Side-chain substitutions in a minibinder against a NirD/YgiW/YdeI family protein

The target is a NirD/YgiW/YdeI family stress tolerance protein from Betaproteobacteria.

Target sequence: MKASKTALLAFPVLVLSSINAAAQYTGPGAQAPIQSVAAALSAKDDSPVDISGHIVKQLTTEKYIFSDGKDQIRVEIDSDIFLGPAINEKTRVRIRGEVEKDFMESPEIDVKAVDVLN

Starting minibinder sequence: GGELISETENYKIYRFTFELKTEAELKAKVEELKNDPVFAHGIWEVEQEGDIWILNAYKVKPQ

The predicted pose of the binder on its target:
Amino acid sequence: MKASKTALLAFPVLVLSSINAAAQYTGPGAQAPIQSVAAALSAKDDSPVDISGHIVKQLTTEKYIFSDGKDQIRVEIDSDIFLGPAINEKTRVRIRGEVEKDFMESPEIDVKAVDVLN
Amino acid sequence: GGELISETENYKIYRFTFELKTEAELKAKVEELKNDPVFAHGIWEVEQEGDIWILNAYKVKPQ
């Protein structure tokens, strides 16, 4: 005995307000984010960054070169991070994340959020 | 010389690839890059391919 149900297609009405913002504590004890690539290149591991510039080249699926106009650094942007509108090398962006240092590789930023700027 | 891998209105990007047979050779190359004025603030990454190490260094030239 099988009953056919009329399925109402419930559109997932919830447009996820997928916000790219990483929450940042700014009260006592907080570390101010690094705002230049040059400073990020010499910063300690896990230092917070908040830098504006351009993503100038994709190297691999999740690795890119980022430039703040003066200096360049590797960045990792996981494929599940929302980037908003399509972006290219001419799109000005704000990246937030943390410096990641590896023993054998040049420093990089582990990107937690990307915001398109006008 | 390096291989031109990207050219846009604002940048040329060159890739230099090094094949290194041992971890000791890799460490030596990394120290060389850290002390080279051309690459000291540059970009490089490393992968292991079988028994060898591949180091790719990148030079980004504004234009």

Nothing here has been measured at the bench; the structures and all effects on binding are computational predictions.

1. The first variant makes the substitution I43K in the starting design, the initial reference, and predicted affinity is much lower. Binder Ile43, on strand 3, lies against target Ile65, Gln72, Ile73 and Arg74. With lysine there, the binder cannot be placed reliably, probably because a positive charge suits neither the hydrophobic isoleucines nor the arginine.

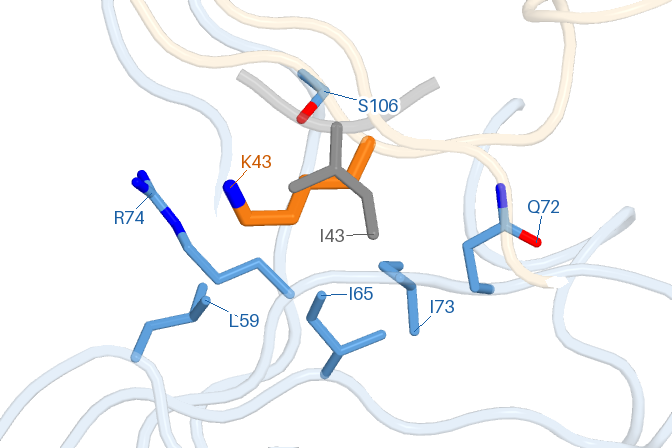
I43K near target Ile65, Gln72, Ile73 and Arg74, with the old side chain gray, the new one orange and target residues blue. Dashes in these pictures mark polar contacts in a single prediction; some don't hold up in repeat predictions, and the text doesn't count them.

2. With E23F, K27N and Y58L, the modelled interface deteriorates. On the binder's helix, Phe23 gains packing against target Phe103 and Met104, and Asn27 still meets the latter. On strand 4, Leu58 keeps tyrosine's contact with target Leu59 and adds Ile65. These contacts do not explain the decline.

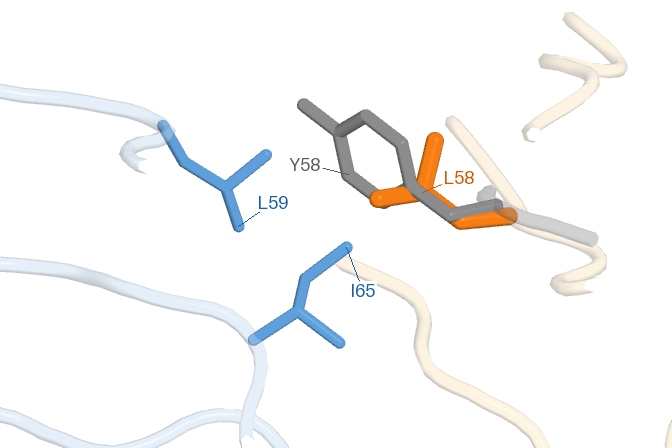
Y58L beside target Leu59 and Ile65.

3. The combination of S6A, H41N, I43D and Y58R is strongly disfavored by the calculation. No dependable binding arrangement emerges. Charges replace both binder Ile43 and Tyr58, which cover target Ile65 and Leu59 respectively; the cost of burying them is a plausible cause, though no substitution is isolated.

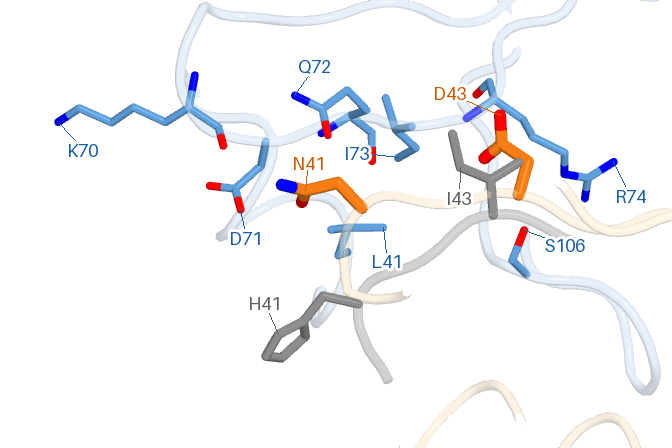
I43D and H41N, overlaid on the reference pose, near target Leu41, Gln72, Ile73 and Arg74.

4. Predicted affinity is lower for I5V, E9S, H41Y and E45D. Binder Asp45 preserves glutamate's salt bridge to target Arg74, but the shorter side chain no longer packs against it. Its strand 3 neighbours Trp44 and Val46 each lose a backbone hydrogen bond, to target Ser106 and Glu105 respectively. These losses may outweigh gains such as binder Tyr41 resting on target Leu41.

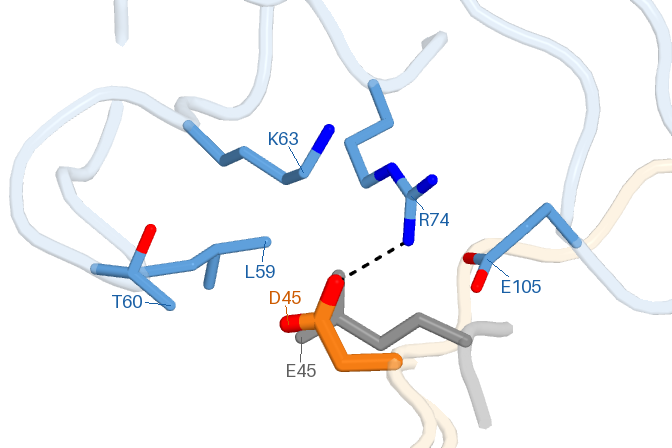
E45D with target Lys63, Arg74 and Glu105.

5. The variant carrying S6A, K27H and E45R is disfavored by the calculation. Binder Ala6 and His27 retain the contacts with target Lys57 and Met104. Binder Arg45 still lies along target Arg74, but the salt bridge gives way to a pairing of like charges, the likeliest liability.

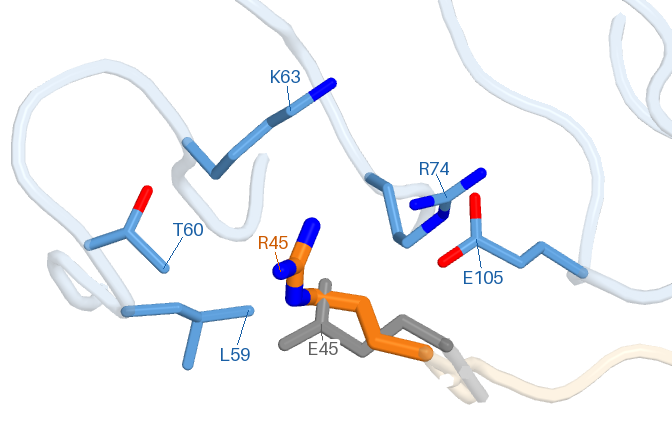
E45R among target Leu59, Lys63 and Arg74.

6. When I5E, E23N and V60N are combined, the modelled interface deteriorates sharply. Binder Glu5 gains a salt bridge to target Lys57, while binder Ser6 leaves that lysine and Tyr11 loses its hydrogen bond to target Ser67. On strand 4, Asn60 keeps valine's contact with target Gln72 but not Ile65, suggesting that a small polar group covers this patch poorly.

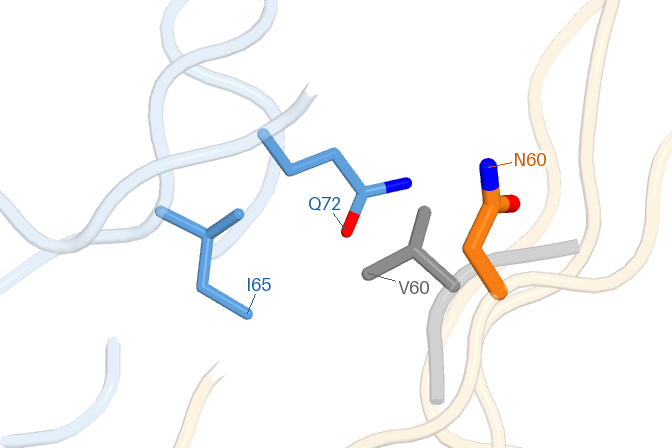
V60N next to target Ile65 and Gln72.

7. Y11D, K27R and E45K together give much lower predicted affinity, and the binder's position becomes uncertain. The variant removes the Tyr11 ring from target Val56 and puts a positive charge where binder Glu45 pairs with target Arg74. Either could contribute.

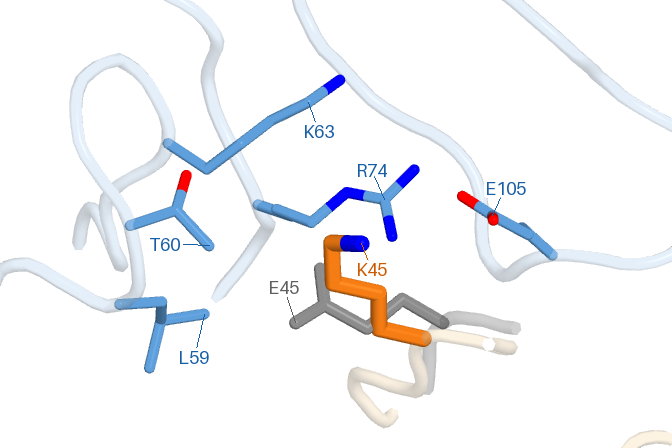
E45K with target Lys63, Arg74 and Glu105.

8. The calculation disfavors I5A, E9R and I43V. Binder Val43 reaches the same target residues as isoleucine, but Arg9 brings a like charge near target Lys90. Binder Ser6 and Ile13 also lose packing on target Lys57 and Ile65 respectively, so the cost may be spread across the interface.

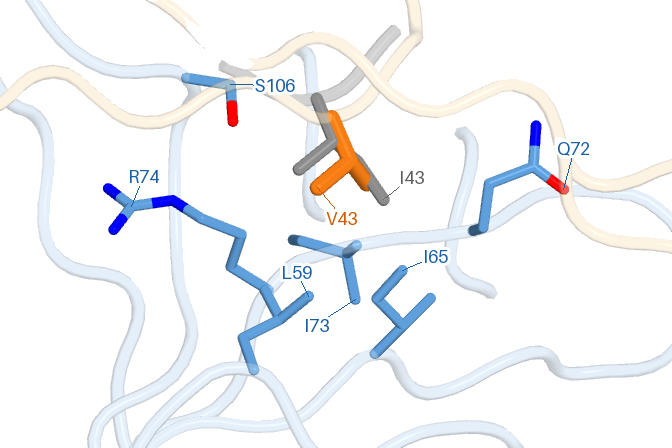
I43V against target Ile65, Gln72, Ile73 and Arg74.

9. For I43E, W44Q and E45N, predicted affinity is far lower. In the reference, this stretch of strand 3 packs around target Arg74 and hydrogen-bonds, through binder Trp44, to target Met104 and Ser106. The wholly polar replacement yields no trustworthy complex, consistent with a need for nonpolar bulk here.

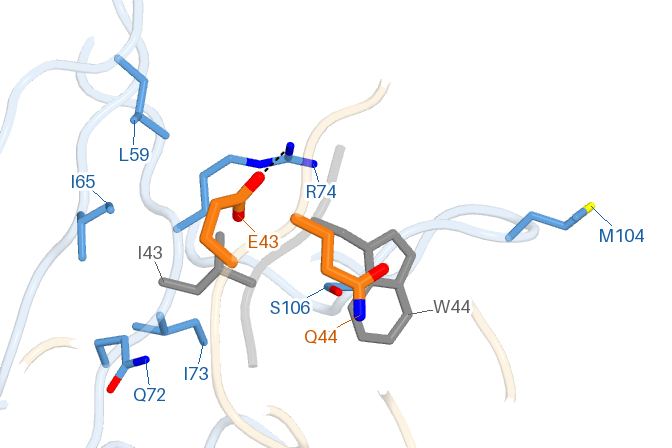
I43E and W44Q near target Ile65, Arg74, Met104 and Ser106.

10. The modelled interface deteriorates with I43G, E45R and V60I. Binder Gly43 gives up isoleucine's packing, and the binder shifts. Its Arg45 forms salt bridges with target Glu105 and Glu108 but sits near the positive Lys63 and Arg74, while binder Ile60 meets target Lys57, Leu59 and Ile65. The new contacts apparently fail to repay those lost.

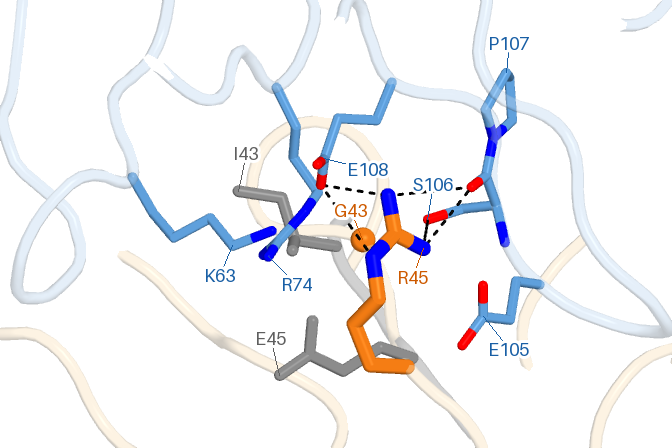
E45R and I43G, with the old binder overlaid on the new pose, near target Arg74, Glu105 and Glu108.

11. Y11N, E45S and V46R lower the predicted affinity. Binder Arg46 adds a salt bridge to target Asp102 and keeps the backbone bond to Glu105. However, the smaller Asn11 and Ser45 only graze target Val56 and Arg74, and the lost packing and polar bonds may count for more.

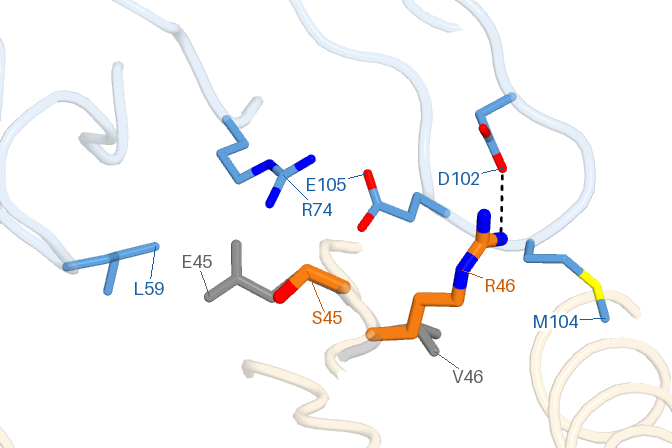
V46R and E45S near target Arg74, Asp102 and Glu105.

12. With E45M alone, predicted affinity is higher, and this variant becomes the reference. Binder Met45 forfeits the salt bridge to target Arg74 but still lies against that residue, and also reaches target Leu59, Thr60 and Lys63. Lysine and arginine have long hydrocarbon stems, so a flexible nonpolar chain seems to suit this site better than a complementary charge.

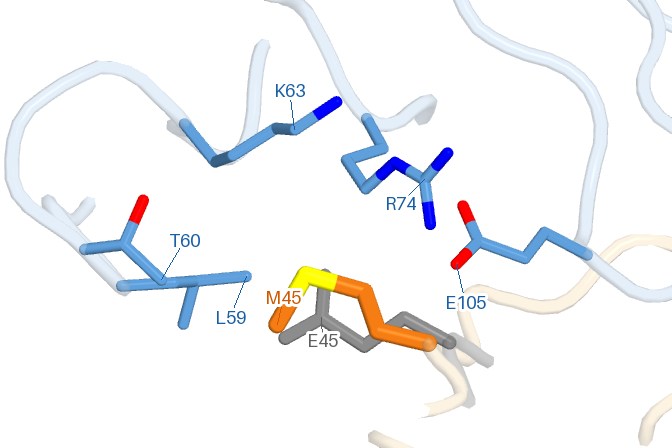
E45M among target Leu59, Thr60, Lys63 and Arg74.

13. On adding L26T, K27E, V30A and V60Y, the modelled interface improves, and all four pass into the reference. The three helix positions stay on target Met104, with binder Glu27 also reaching target Phe103. Binder Tyr60 trades target Ile65 for Val56 while keeping Gln72, and binder Tyr11 moves its hydrogen bond from target Ser67 to the Val56 backbone. Better coverage of both regions may help, but no single substitution can be credited.

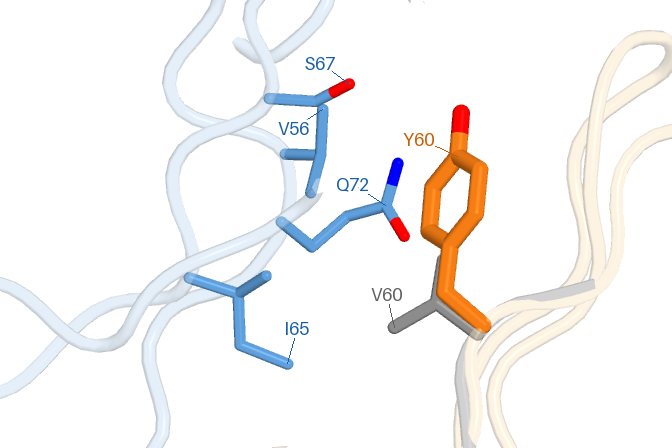
V60Y with target Val56, Ile65, Ser67 and Gln72.

14. The single substitution Y58R is heavily disfavored by the calculation. Binder Tyr58 rests on target Leu59, whereas arginine leaves the complex without a reliable geometry. Since leucine at this position keeps the contact in variant 2, the trouble is more probably the charge than the missing ring.

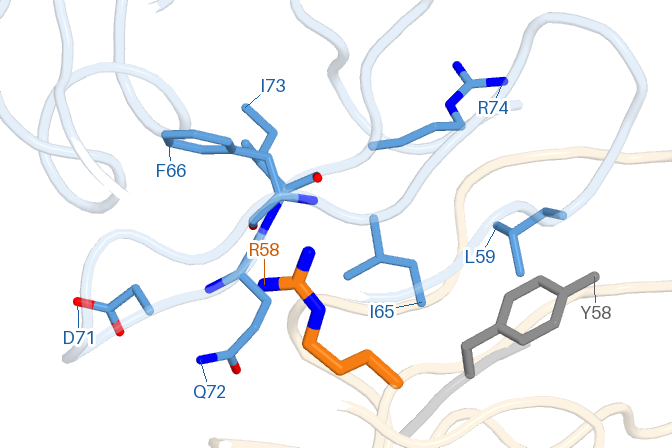
Y58R, overlaid on the reference pose, near target Leu59, Ile65 and Arg74.

15. Predicted affinity is much lower with E23N, K34T and I43M. Binder Met43 touches the same target residues as isoleucine, while Asn23 and Thr34 draw away from target Met104 and Phe103. Isoleucine's branched shape may matter, but these modest contact changes hardly account for so large a decline.

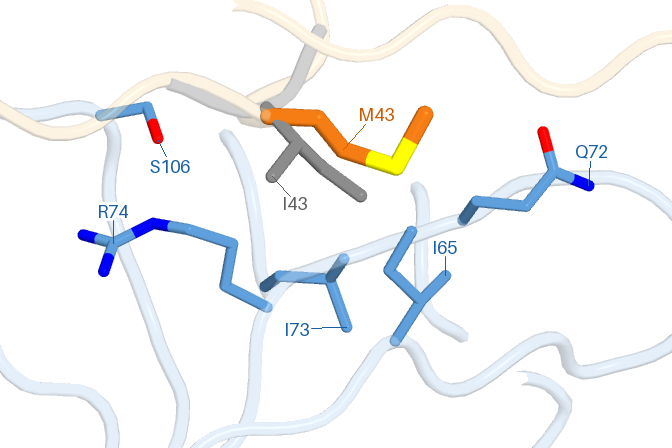
I43M against target Ile65, Gln72, Ile73 and Arg74.

16. K21S, E31A and G42L are favored by the calculation and join the reference. Binder positions 21 and 31 have no persistent target contact before or after, and Leu42, like glycine, only brushes target Ser106. The contacts offer no explanation, although an effect on the binder's own conformation is possible.

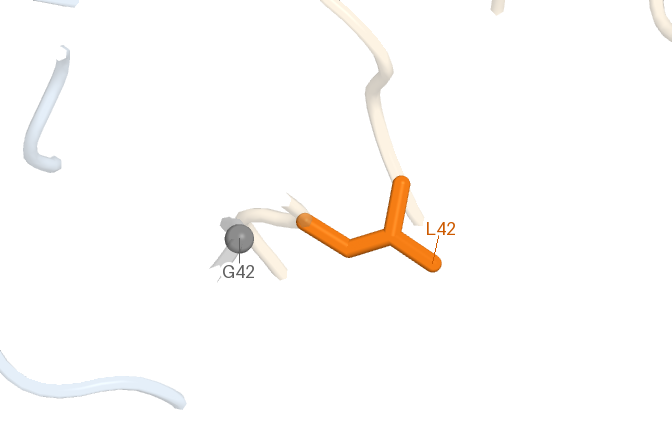
G42L, with no target residue near enough to be drawn.

17. Under I5T, E23D and W44H, the modelled interface deteriorates. Binder His44 maintains the backbone bonds to target Ser106 but lacks tryptophan's packing on target Glu105 and Ser106 and its hydrogen bond to the Met104 backbone. Binder Thr26 and Val46 also come off that methionine, suggesting that the larger indole helps hold this target loop.

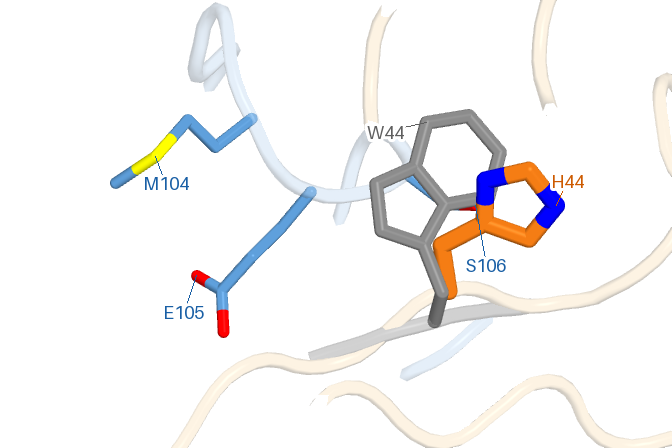
W44H beside target Met104, Glu105 and Ser106.

18. The variant with S6Y, T8R, V46F and Y60L has far lower predicted affinity. Binder Tyr6 and Arg8 engage target Glu89, but Phe46 loses target Glu105 and Leu60 loses target Val56. Hydrogen bonds from binder Ile5 to target Lys57 and from binder Tyr11 to target Val56 also disappear. Loosening at both sites plausibly outweighs the gains.

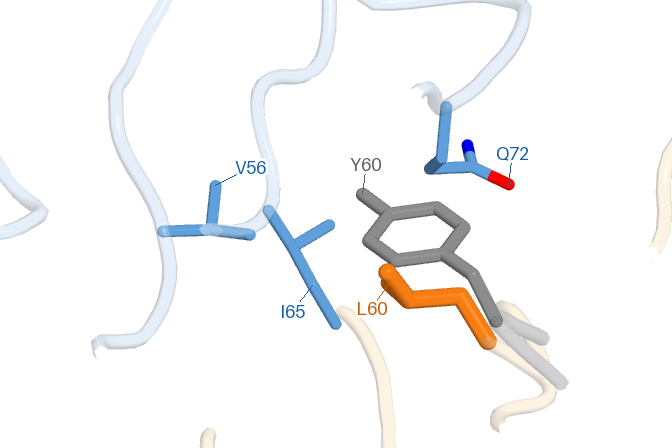
Y60L, with the old binder overlaid on the new pose, near target Val56, Ile65 and Gln72.

The best design is variant 16, which carries K21S, L26T, K27E, V30A, E31A, G42L, E45M and V60Y. Its predicted affinity is far higher than that of the starting design, and its interface is modelled with confidence.

Final sequence: GGELISETENYKIYRFTFELSTEAETEAKAAELKNDPVFAHLIWMVEQEGDIWILNAYKYKPQ

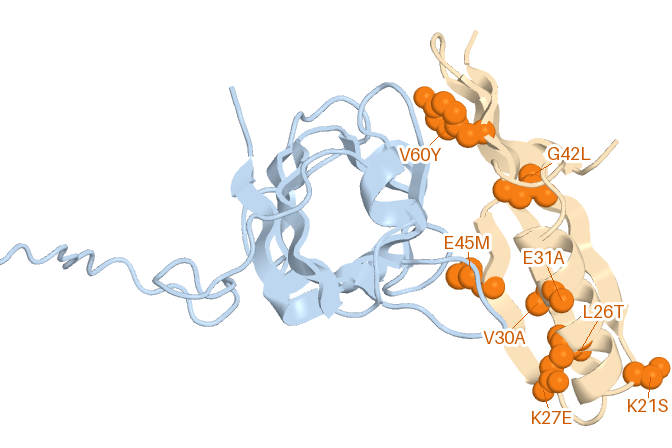
The whole final complex, with the target pale blue, the binder pale orange and side chains that differ from the start as orange spheres.

The predictions favor a binder with a largely nonpolar strand 3. Its Ile43 covers target Ile65 and Gln72 to Arg74, and its Met45, the only individually isolated improvement, spans target Leu59, Lys63 and Arg74. The binder's large aromatic Trp44 and compact Val46 combine packing with hydrogen bonds along the target loop from Met104 to Ser106.

Around this strand, the favored design places tyrosines 11 and 60 on target Val56, tyrosine 58 on target Leu59, and its Ile5, Ser6 and Ile13 on target Lys57. Binder Thr26, Glu27, Ala30 and Trp53 surround target Met104, though their separate contributions are unresolved.

The calculations argue most directly against lysine at binder position 43 and arginine at 58. Combined substitutions also caution against other replacements of Ile43, positive charge at 45, and smaller polar residues at 11, 44 and 60. No variant that gains a salt bridge improves on its reference, so preserving nonpolar packing and backbone hydrogen bonds is expected to serve better than adding charge pairs.